A phenylalanine on one of the target's helices sat in the middle of the patch covered by this antibody Fv's light chain, while the heavy chain mostly faced the target's C-terminal end. The target was an ArsR family transcriptional regulator from Candidatus Lokiarchaeota, or possibly one domain of it. All structures and outcomes here were predicted by models, and none was checked by experiment.

Target sequence: MHRTNMKLENLRLDLLKALSDETRLKLLEFLRHGNEICVCDIEKVFDKTQSTLSRHLKTLTQAGILESRRDGNKKLFKVKDTQIFKLLAVVDNLIKRNERFKKIVELQQKI

Starting Fv: VH: QVQLVESGGGVVQPGGSLRLSCAASGFTFSDYHMHWVRQVPGKGLEWVAIIWYDGSKKYYADSVQGRFTISRDNSKKTLFLRMNSLRAEDTAVYYCAKQAKGGNDFDYWGQGTLVTVSS VL: DIQMTQSPSTLSASVGDRVTITCRASQGIDFYLAWYQQKPGKAPKLLIYKVIFLHSGVPSRFSGSGSGTEFTLTITSLQPEDFATYYCQQDLALFTFGQGTKVEIK

A model of the two together, with the target as the first chain:
């Protein structure tokens, strides 16, 4: 990462890019409860390879969305700051301003 | 410590009305979506209704839409179900249930109250 | 709208057995799947949420797996207190329960 990536614009972009992926958004919802889990257990639920999931988890961690710690031979991941879900809630609120999507958002929006 | 206690069940004739209550304690009631779920004795579970934590949204199963009204009083930590135009098929044990934090699962349930609709 | 189908409807087993219960959704539900246990005369209790997470106090002999439309609940080394009815539930689009699986003593 170059020093020019410390501009607010670049940091903002890095965060938004980390969120702009179907698998990464699903991983966030999966971890919403504050639960902590290894890639091996995520693999039981997501029909993706361990290497694919590890890349997604790394991307979310490097963006400051997840954090990790070692527990023996396992690396455990969890959401670092629940503020990310407030951001997603704002995104959902913008989406539901379109009447076409309002009911879908209301039925599926989380607290 | 979380406790949900339903009341107001009883015997009622078809076409009649009944109001169920659920008293909540051991958690911040106004932070959580609440549900009613029913079970015909000896049969499976059927979700009935949800109300948002702040009362702003309500959704119902198709089987009760237009006849049942879910409501809440956050100051009294109480959930309600007003049932109108009752039918024999509404006979069931009615449970109130708390939605989990950050998820859609029902982590705590009351003991249930029996509603019998018969002539 | 999303239908949940459990199999088997009834299962006879002995203490110590490994038990597997299957739940199928009529369309994809990602990981929005929970399992509940209900004993006669009692309210249901949450066992597992989001397919694999054990609710507080649930013994580790319970486990879940699956994705998309097909999910399983496994009990390793069945105990006397595990004879009960088990329900799966989708929680992606409102809520739908499976019809239940009764686990009986053989």
């Amino acid at each position: 990462m170059h020093r020019t990536n410390m501009k607010l614009e670049n940091l903002r972009l890095d965060l938004l890019k980390a969120l702009s992926d179907e698998t990464r958004l699903k991983l966030l919802e999966f971890l919403r409860h504050g639960n902590e889990i290894c890639v091996c257990d995520i693999e039981k639920v997501f029909d993706k390879t361990q290497s694919t999931l590890s890349r997604h988890l790394k991307t979310l961690t490097q963006a400051g969305i997840l954090e990790s710690r070692r527990d023996g031979n396992k690396k455990l991941f969890k959401v670092k700051d629940t503020q990310i879900f407030k951001l997603l809630a704002v995104v959902d609120n913008l989406i539901k301003r379109n009447e076409r999507f309002k009911k879908i958002v209301e039925l599926q929006q989380k607290i | 410590q979380v406790q949900l206690v339903e009341s107001g069940g009883g015997v009622v004739q078809p076409g009649g009305s009944l109001r169920l209550s659920c008293a909540a304690s051991g958690f911040t009631f106004s932070d959580y979506h609440m549900h009613w779920v029913r079970q015909v004795p000896g049969k499976g579970l059927e979700w009935v209704a949800i109300i948002w934590y702040d009362g702003s949204k309500k959704y119902y199963a198709d089987s009760v839409q237009g006849r049942f009204t879910i409501s809440r009083d956050n100051s009294k930590k109480t959930l309600f179900l007003r049932m109108n135009s009752l039918r024999a098929e509404d006979t069931a044990v009615y449970y109130c249930a708390k939605q989990a934090k950050g998820g859609n699962d029902f982590d705590y349930w009351g003991q249930g109250t029996l509603v019998t609709v018969s002539s | 709208d999303i239908q949940m189908t459990q199999s088997p409807s009834t299962l006879s087993a002995s203490v110590g057995d490994r038990v597997t219960i299957t739940c199928r959704a009529s369309q994809g539900i990602d990981f929005y799947l929970a399992w509940y246990q209900q004993k006669p005369g009692k309210a249901p209790k949450l066992l597992i949420y989001k397919v694999i997470f054990l609710h507080s106090g649930v013994p580790s002999r319970f486990s879940g797996s699956g994705s998309g439309t097909e999910f399983t609940l496994t009990i390793t080394s069945l105990q006397p207190e595990d004879f009960a009815t088990y329900y799966c539930q989708q929680d992606l689009a409102l809520f739908t329960f499976g019809q239940g699986t009764k686990v009986e003593i053989k």

That phenylalanine was F30. Numbering is sequential along each chain; antibody residues are marked heavy or light, and all others belong to the target. Each mutant was made from the running best, initially the starting Fv, and compared with it.

The first mutant combined light Y32D, at a CDR-L1 tyrosine that grazed E29 and K110, with light Y49P, at a framework tyrosine resting on H33. It was a much poorer predicted binder, and no reliable placement on the target was found. Proline may have distorted the strand leading into CDR-L2, or aspartate may have been repelled by E29.

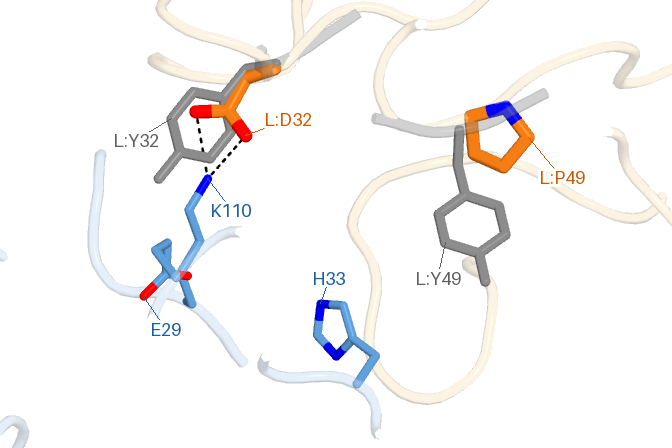
Light Y32D and Y49P near E29, H33 and K110, with old side chains gray, new ones orange and target residues blue. Only one of the repeated predictions is pictured each time, with dashes for its possible hydrogen bonds; the text follows the consensus of the predictions, so the two can differ.

Light D30Q and light F53M came next. The CDR-L1 aspartate had formed a salt bridge with K26, and the CDR-L2 phenylalanine had lain against F30, N35 and I37. The pair was expected to be a weaker binder. Glutamine still touched K26 but could not pair charges with it, and methionine reached only N35. Either loss could have been responsible, and contacts with E106 and L107 also disappeared.

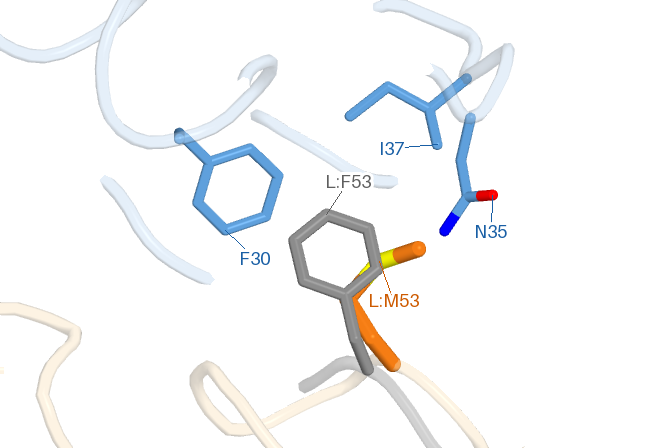
Light F53M beside F30, N35 and I37.

Heavy N104Y enlarged a CDR-H3 residue that leaned on K110. Predicted binding was essentially unchanged, and the mutation was not kept. Tyrosine stayed against K110 and hydrogen-bonded to the Q109 backbone, but heavy W52 left E106 and light Y49 left H33, so gains and losses may have cancelled.

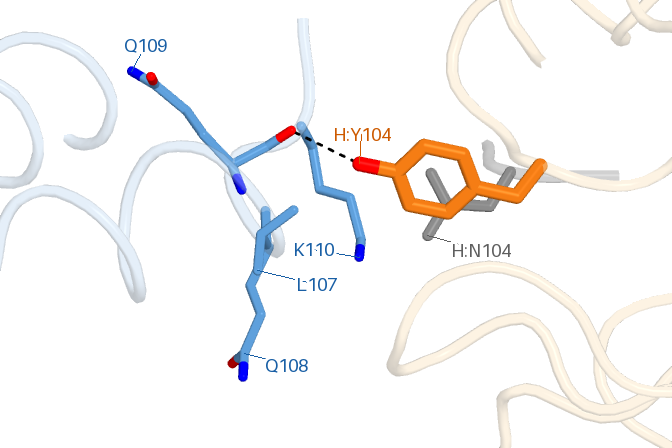
Heavy N104Y with L107, Q108, Q109 and K110.

Heavy Y59N was paired with light A93V. The CDR-H2 tyrosine had hydrogen-bonded to E106 and packed against L107, whereas the CDR-L3 alanine had no lasting contact. This mutant was a better predicted binder and became the running best. Valine settled against Q108, asparagine only brushed E106 and L107, and heavy W52 moved from E106 to Q109. The target's C-terminal end may have fitted better with bulk shifted between the two loops, though neither mutation was tried alone.

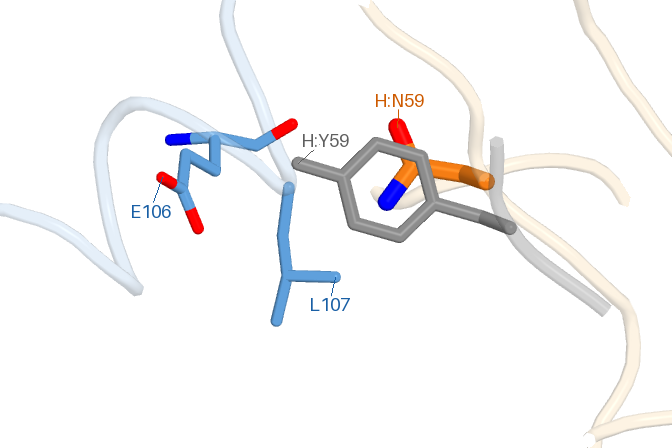
Heavy Y59N next to E106 and L107.

Light D91Q and light L92V altered neighbouring CDR-L3 residues that both hydrogen-bonded to K110 through their backbones. The result was expected to be a weaker binder. Neither new residue held the target, and light V93 came away from Q108. Side chains can influence backbone bonds by shaping a loop, which probably happened here.

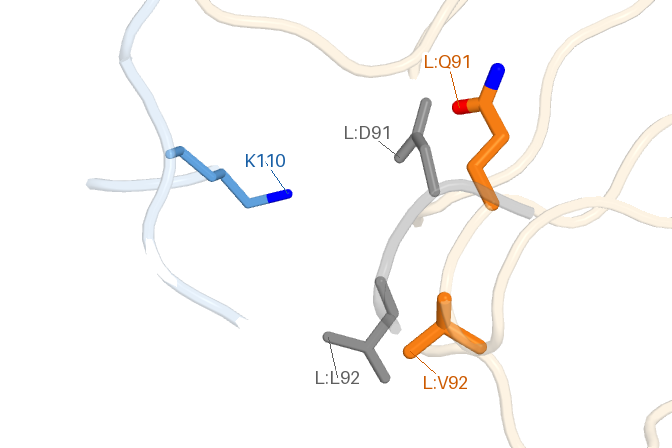
Light D91Q and L92V near K110.

Heavy K57S, heavy G103I and light L92K were made together. The CDR-H2 lysine had skimmed Q109, the CDR-H3 glycine had skimmed H33 and I111, and the leucine's backbone had bonded to K110. The combination was a better predicted binder, and all three were carried forward. Isoleucine packed against H33, as light F53 now did too, while serine only grazed E106. Light K92 preserved the backbone bond, perhaps because lysine, like leucine and unlike valine, does not branch next to the backbone. Fuller cover of H33 was a plausible source of the gain.

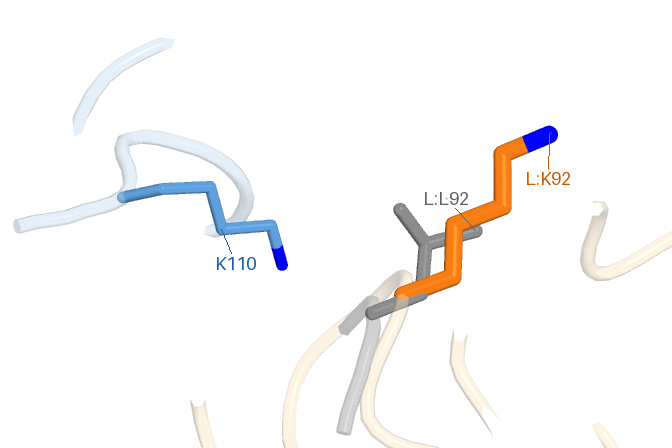
Light L92K beside K110.

Heavy Y53S removed a CDR-H2 ring that, in the running best, lay against I111. This single mutant was expected to be a stronger binder and took over as the running best. Serine made no lasting contact, and heavy W52 lost its packing on Q109, so the contacts did not explain the gain. A smaller residue may simply have left the end of the target more room.

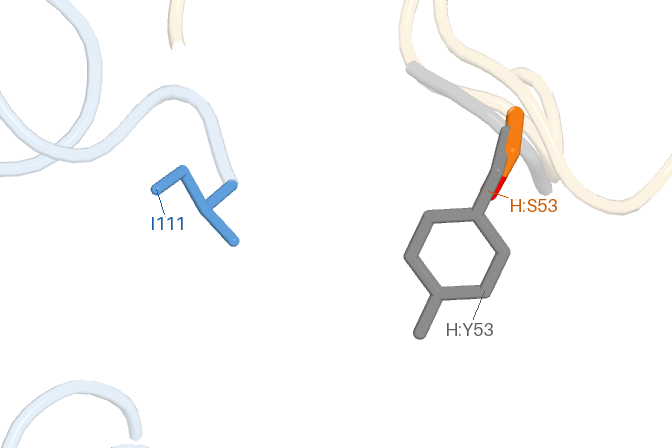
Heavy Y53S near I111.

Heavy W52D replaced the adjacent tryptophan, which by then rested on K110. A poorer predicted binder resulted. Aspartate touched I111 instead of pairing with the lysine, and the hydrogen bonds from heavy H33 and heavy Q99 to the K110 backbone were lost. Heavy N59 switched from the backbone of E106 to that of Q109. The large ring had probably helped hold this stretch in position.

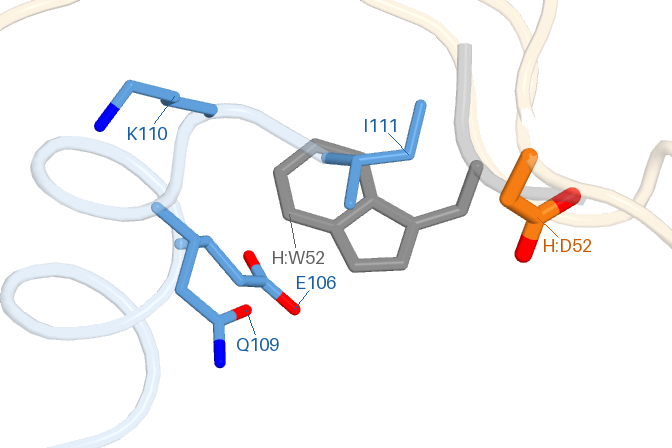
Heavy W52D with E106, Q109, K110 and I111.

Heavy N59D changed an asparagine that had come to hydrogen-bond with the E106 backbone. Despite the similar shape, the mutant was expected to be a far weaker binder. Aspartate merely brushed L107, and light V93 and light L94 lost contacts with Q108 and L107. Unlike asparagine or the original tyrosine, a charged aspartate side chain cannot donate a hydrogen bond, and it was probably also repelled by E106.

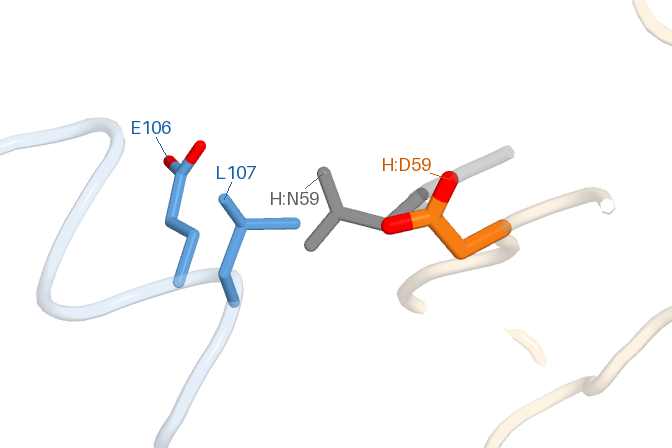
Heavy N59D beside E106 and L107.

Light F53H exchanged the ring lying across F30, H33, N35 and I37 for a smaller, more polar one. This alone gave a much poorer predicted binder. Histidine kept F30 and H33 but missed N35 and I37, while heavy I103, light Y49 and light K50 each lost an interaction with H33. Methionine had also missed I37, suggesting that a broad nonpolar ring was needed to span the patch.

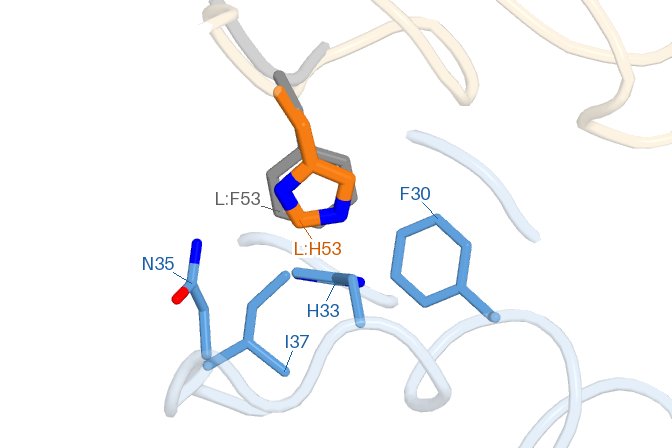
Light F53H with F30, H33, N35 and I37.

Another mutant carried heavy S57D, light V51A and light D91N. The serine had grazed E106, the CDR-L2 valine had packed against V45, and the aspartate's backbone had bonded to K110. It was expected to be a much weaker binder. The antibody shifted on the target, none of the new residues made a lasting contact, and the heavy chain lost interactions with E106 and K110. An acid near E106, reduced nonpolar packing and a reshaped CDR-L3 were all possible causes.

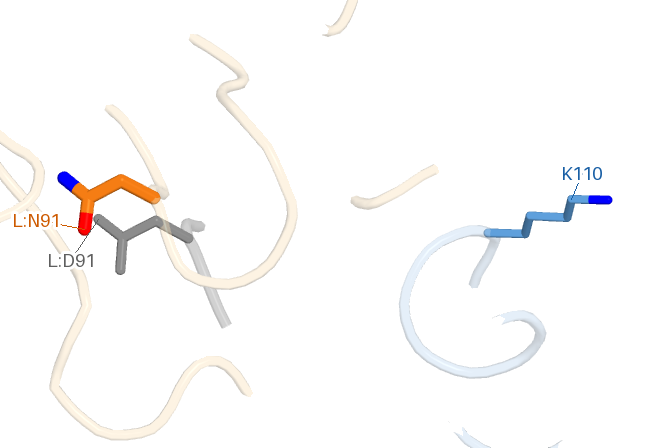
Light D91N near K110.

Heavy N104D, light D30N and light L94F involved, respectively, the asparagine against K110, the salt bridge to K26, and a CDR-L3 leucine that packed on L107 and bonded to it backbone to backbone. Together they made a far poorer predicted binder. Heavy D104 only skimmed I111, light N30 traded the salt bridge for a hydrogen bond, and light F94 lay against K110 instead of L107. Heavy-chain bonds to the E106 and K110 backbones also broke, suggesting that this segment had been displaced.

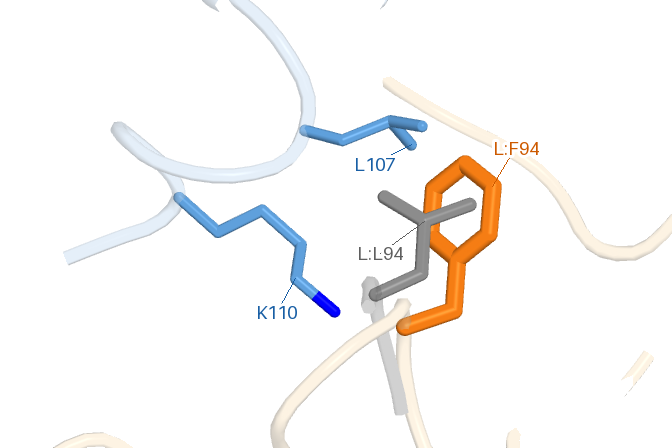
Light L94F with L107 and K110.

Heavy W52F shrank the ring on K110, and the accompanying heavy G102T added a side chain where CDR-H3 passed lightly over R32, H33 and I111. The mutant was neither a better nor a poorer predicted binder, so the running best stood. Phenylalanine just reached Q109 and K110, while threonine packed against H33. A small loss may have offset a small gain, or both mutations may have mattered little.

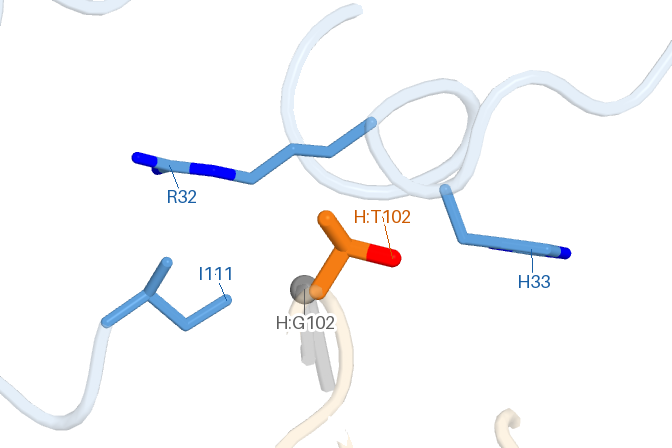
Heavy G102T near R32, H33 and I111.

Light K50W was combined with light D91Q and light L94D. The CDR-L2 lysine had packed against F30 and H33 and hydrogen-bonded to H33 and the backbones of E29 and F30; the other two residues had held K110 and L107. A much weaker binder was expected. Tryptophan covered E29, F30, R32 and H33 but made none of the lysine's hydrogen bonds. Light Q91 retained its bond to K110 this time, whereas light D94 let go of L107. Extra packing apparently could not make up for the lost interactions.

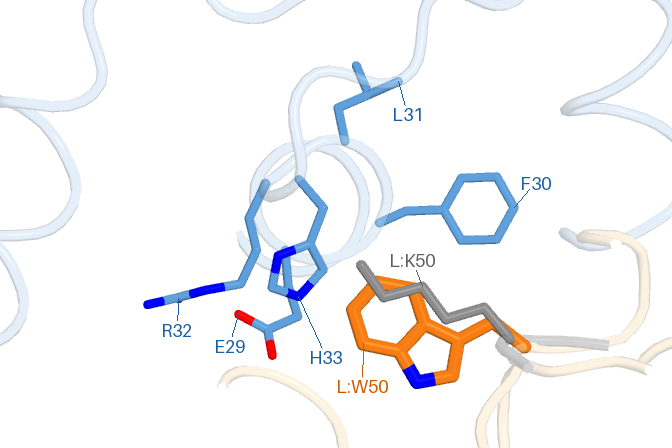
Light K50W with E29, F30, L31, R32 and H33.

Heavy S57N, heavy Q99D and light F31V replaced the serine near E106, a CDR-H3 glutamine bonded to the K110 backbone, and a CDR-L1 ring nestled among K26, E29, F30, V45 and F46. This was a much poorer predicted binder, with no dependable position on the target. Valine was probably too small to fill the ring's place, and aspartate lacked glutamine's donor group, but the effects could not be separated.

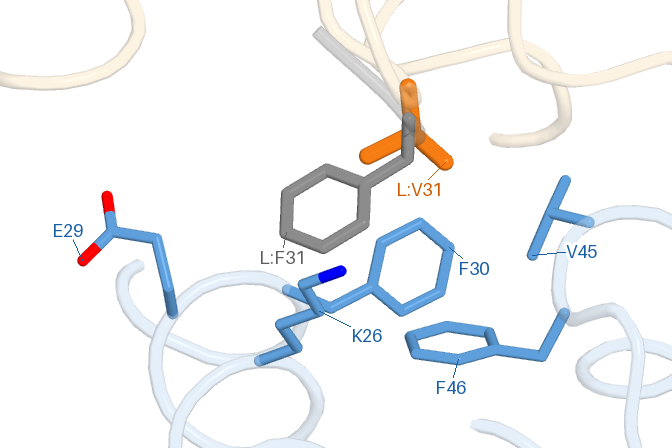
Light F31V among K26, E29, F30, V45 and F46.

Heavy I103G returned the isoleucine on H33 to glycine, alongside light D91N at the backbone bond to K110. The mutant was expected to be a weaker binder. Glycine hardly reached H33 or I111, asparagine lost K110, and light Y49 and light F53 gave up interactions with H33. This fitted a role for isoleucine in covering H33, although light D91N could also have accounted for the decline.

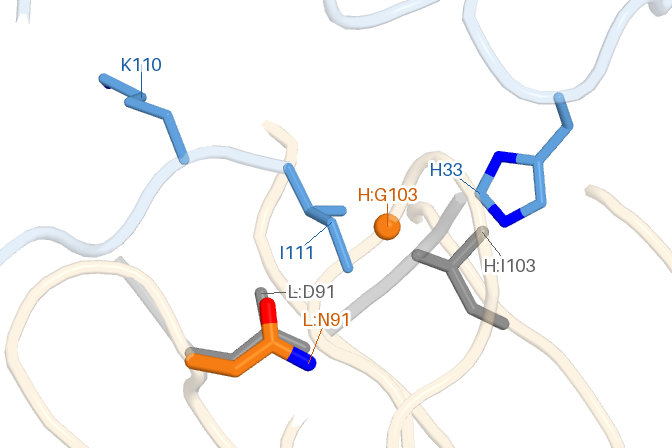
Heavy I103G and light D91N with H33, K110 and I111.

The best design overall carried heavy Y53S, K57S, Y59N and G103I with light L92K and A93V. It was a far better predicted binder than the starting Fv, and its interface was modelled with confidence.

Final Fv: VH: QVQLVESGGGVVQPGGSLRLSCAASGFTFSDYHMHWVRQVPGKGLEWVAIIWSDGSSKNYADSVQGRFTISRDNSKKTLFLRMNSLRAEDTAVYYCAKQAKGINDFDYWGQGTLVTVSS VL: DIQMTQSPSTLSASVGDRVTITCRASQGIDFYLAWYQQKPGKAPKLLIYKVIFLHSGVPSRFSGSGSGTEFTLTITSLQPEDFATYYCQQDKVLFTFGQGTKVEIK

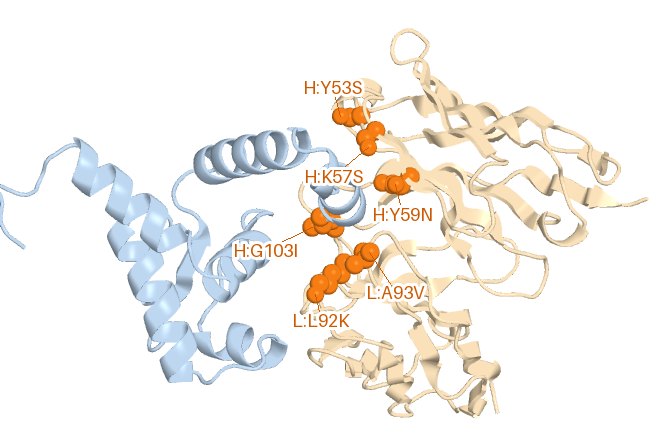
The final complex, with the target pale blue, the antibody pale orange and side chains that differ from the start as orange spheres.

Around F30 and H33, the predictions favored broad nonpolar cover, most clearly from phenylalanine at light 53. Mutants with several changes also pointed, less firmly, to phenylalanine at light 31, tyrosine at light 49, valine at light 51 and isoleucine at heavy 103. Lysine at light 50 supplied hydrogen bonds to this patch, and aspartate at light 30 matched the charge of K26.

From E106 to I111, the predictions favored holding the target's backbone, using asparagine at heavy 59, histidine at heavy 33, glutamine at heavy 99 and the main chain of CDR-L3. That arrangement went with an aromatic ring at heavy 52, a small residue at heavy 53, and aspartate, lysine, valine and leucine at light 91 to 94. The main things to avoid were new acids facing this segment, especially at heavy 52 and 59, and smaller or more polar replacements for the rings around F30. Replacing light D91 also looked risky, since every mutant that did so was a poorer predicted binder, though it was never changed alone.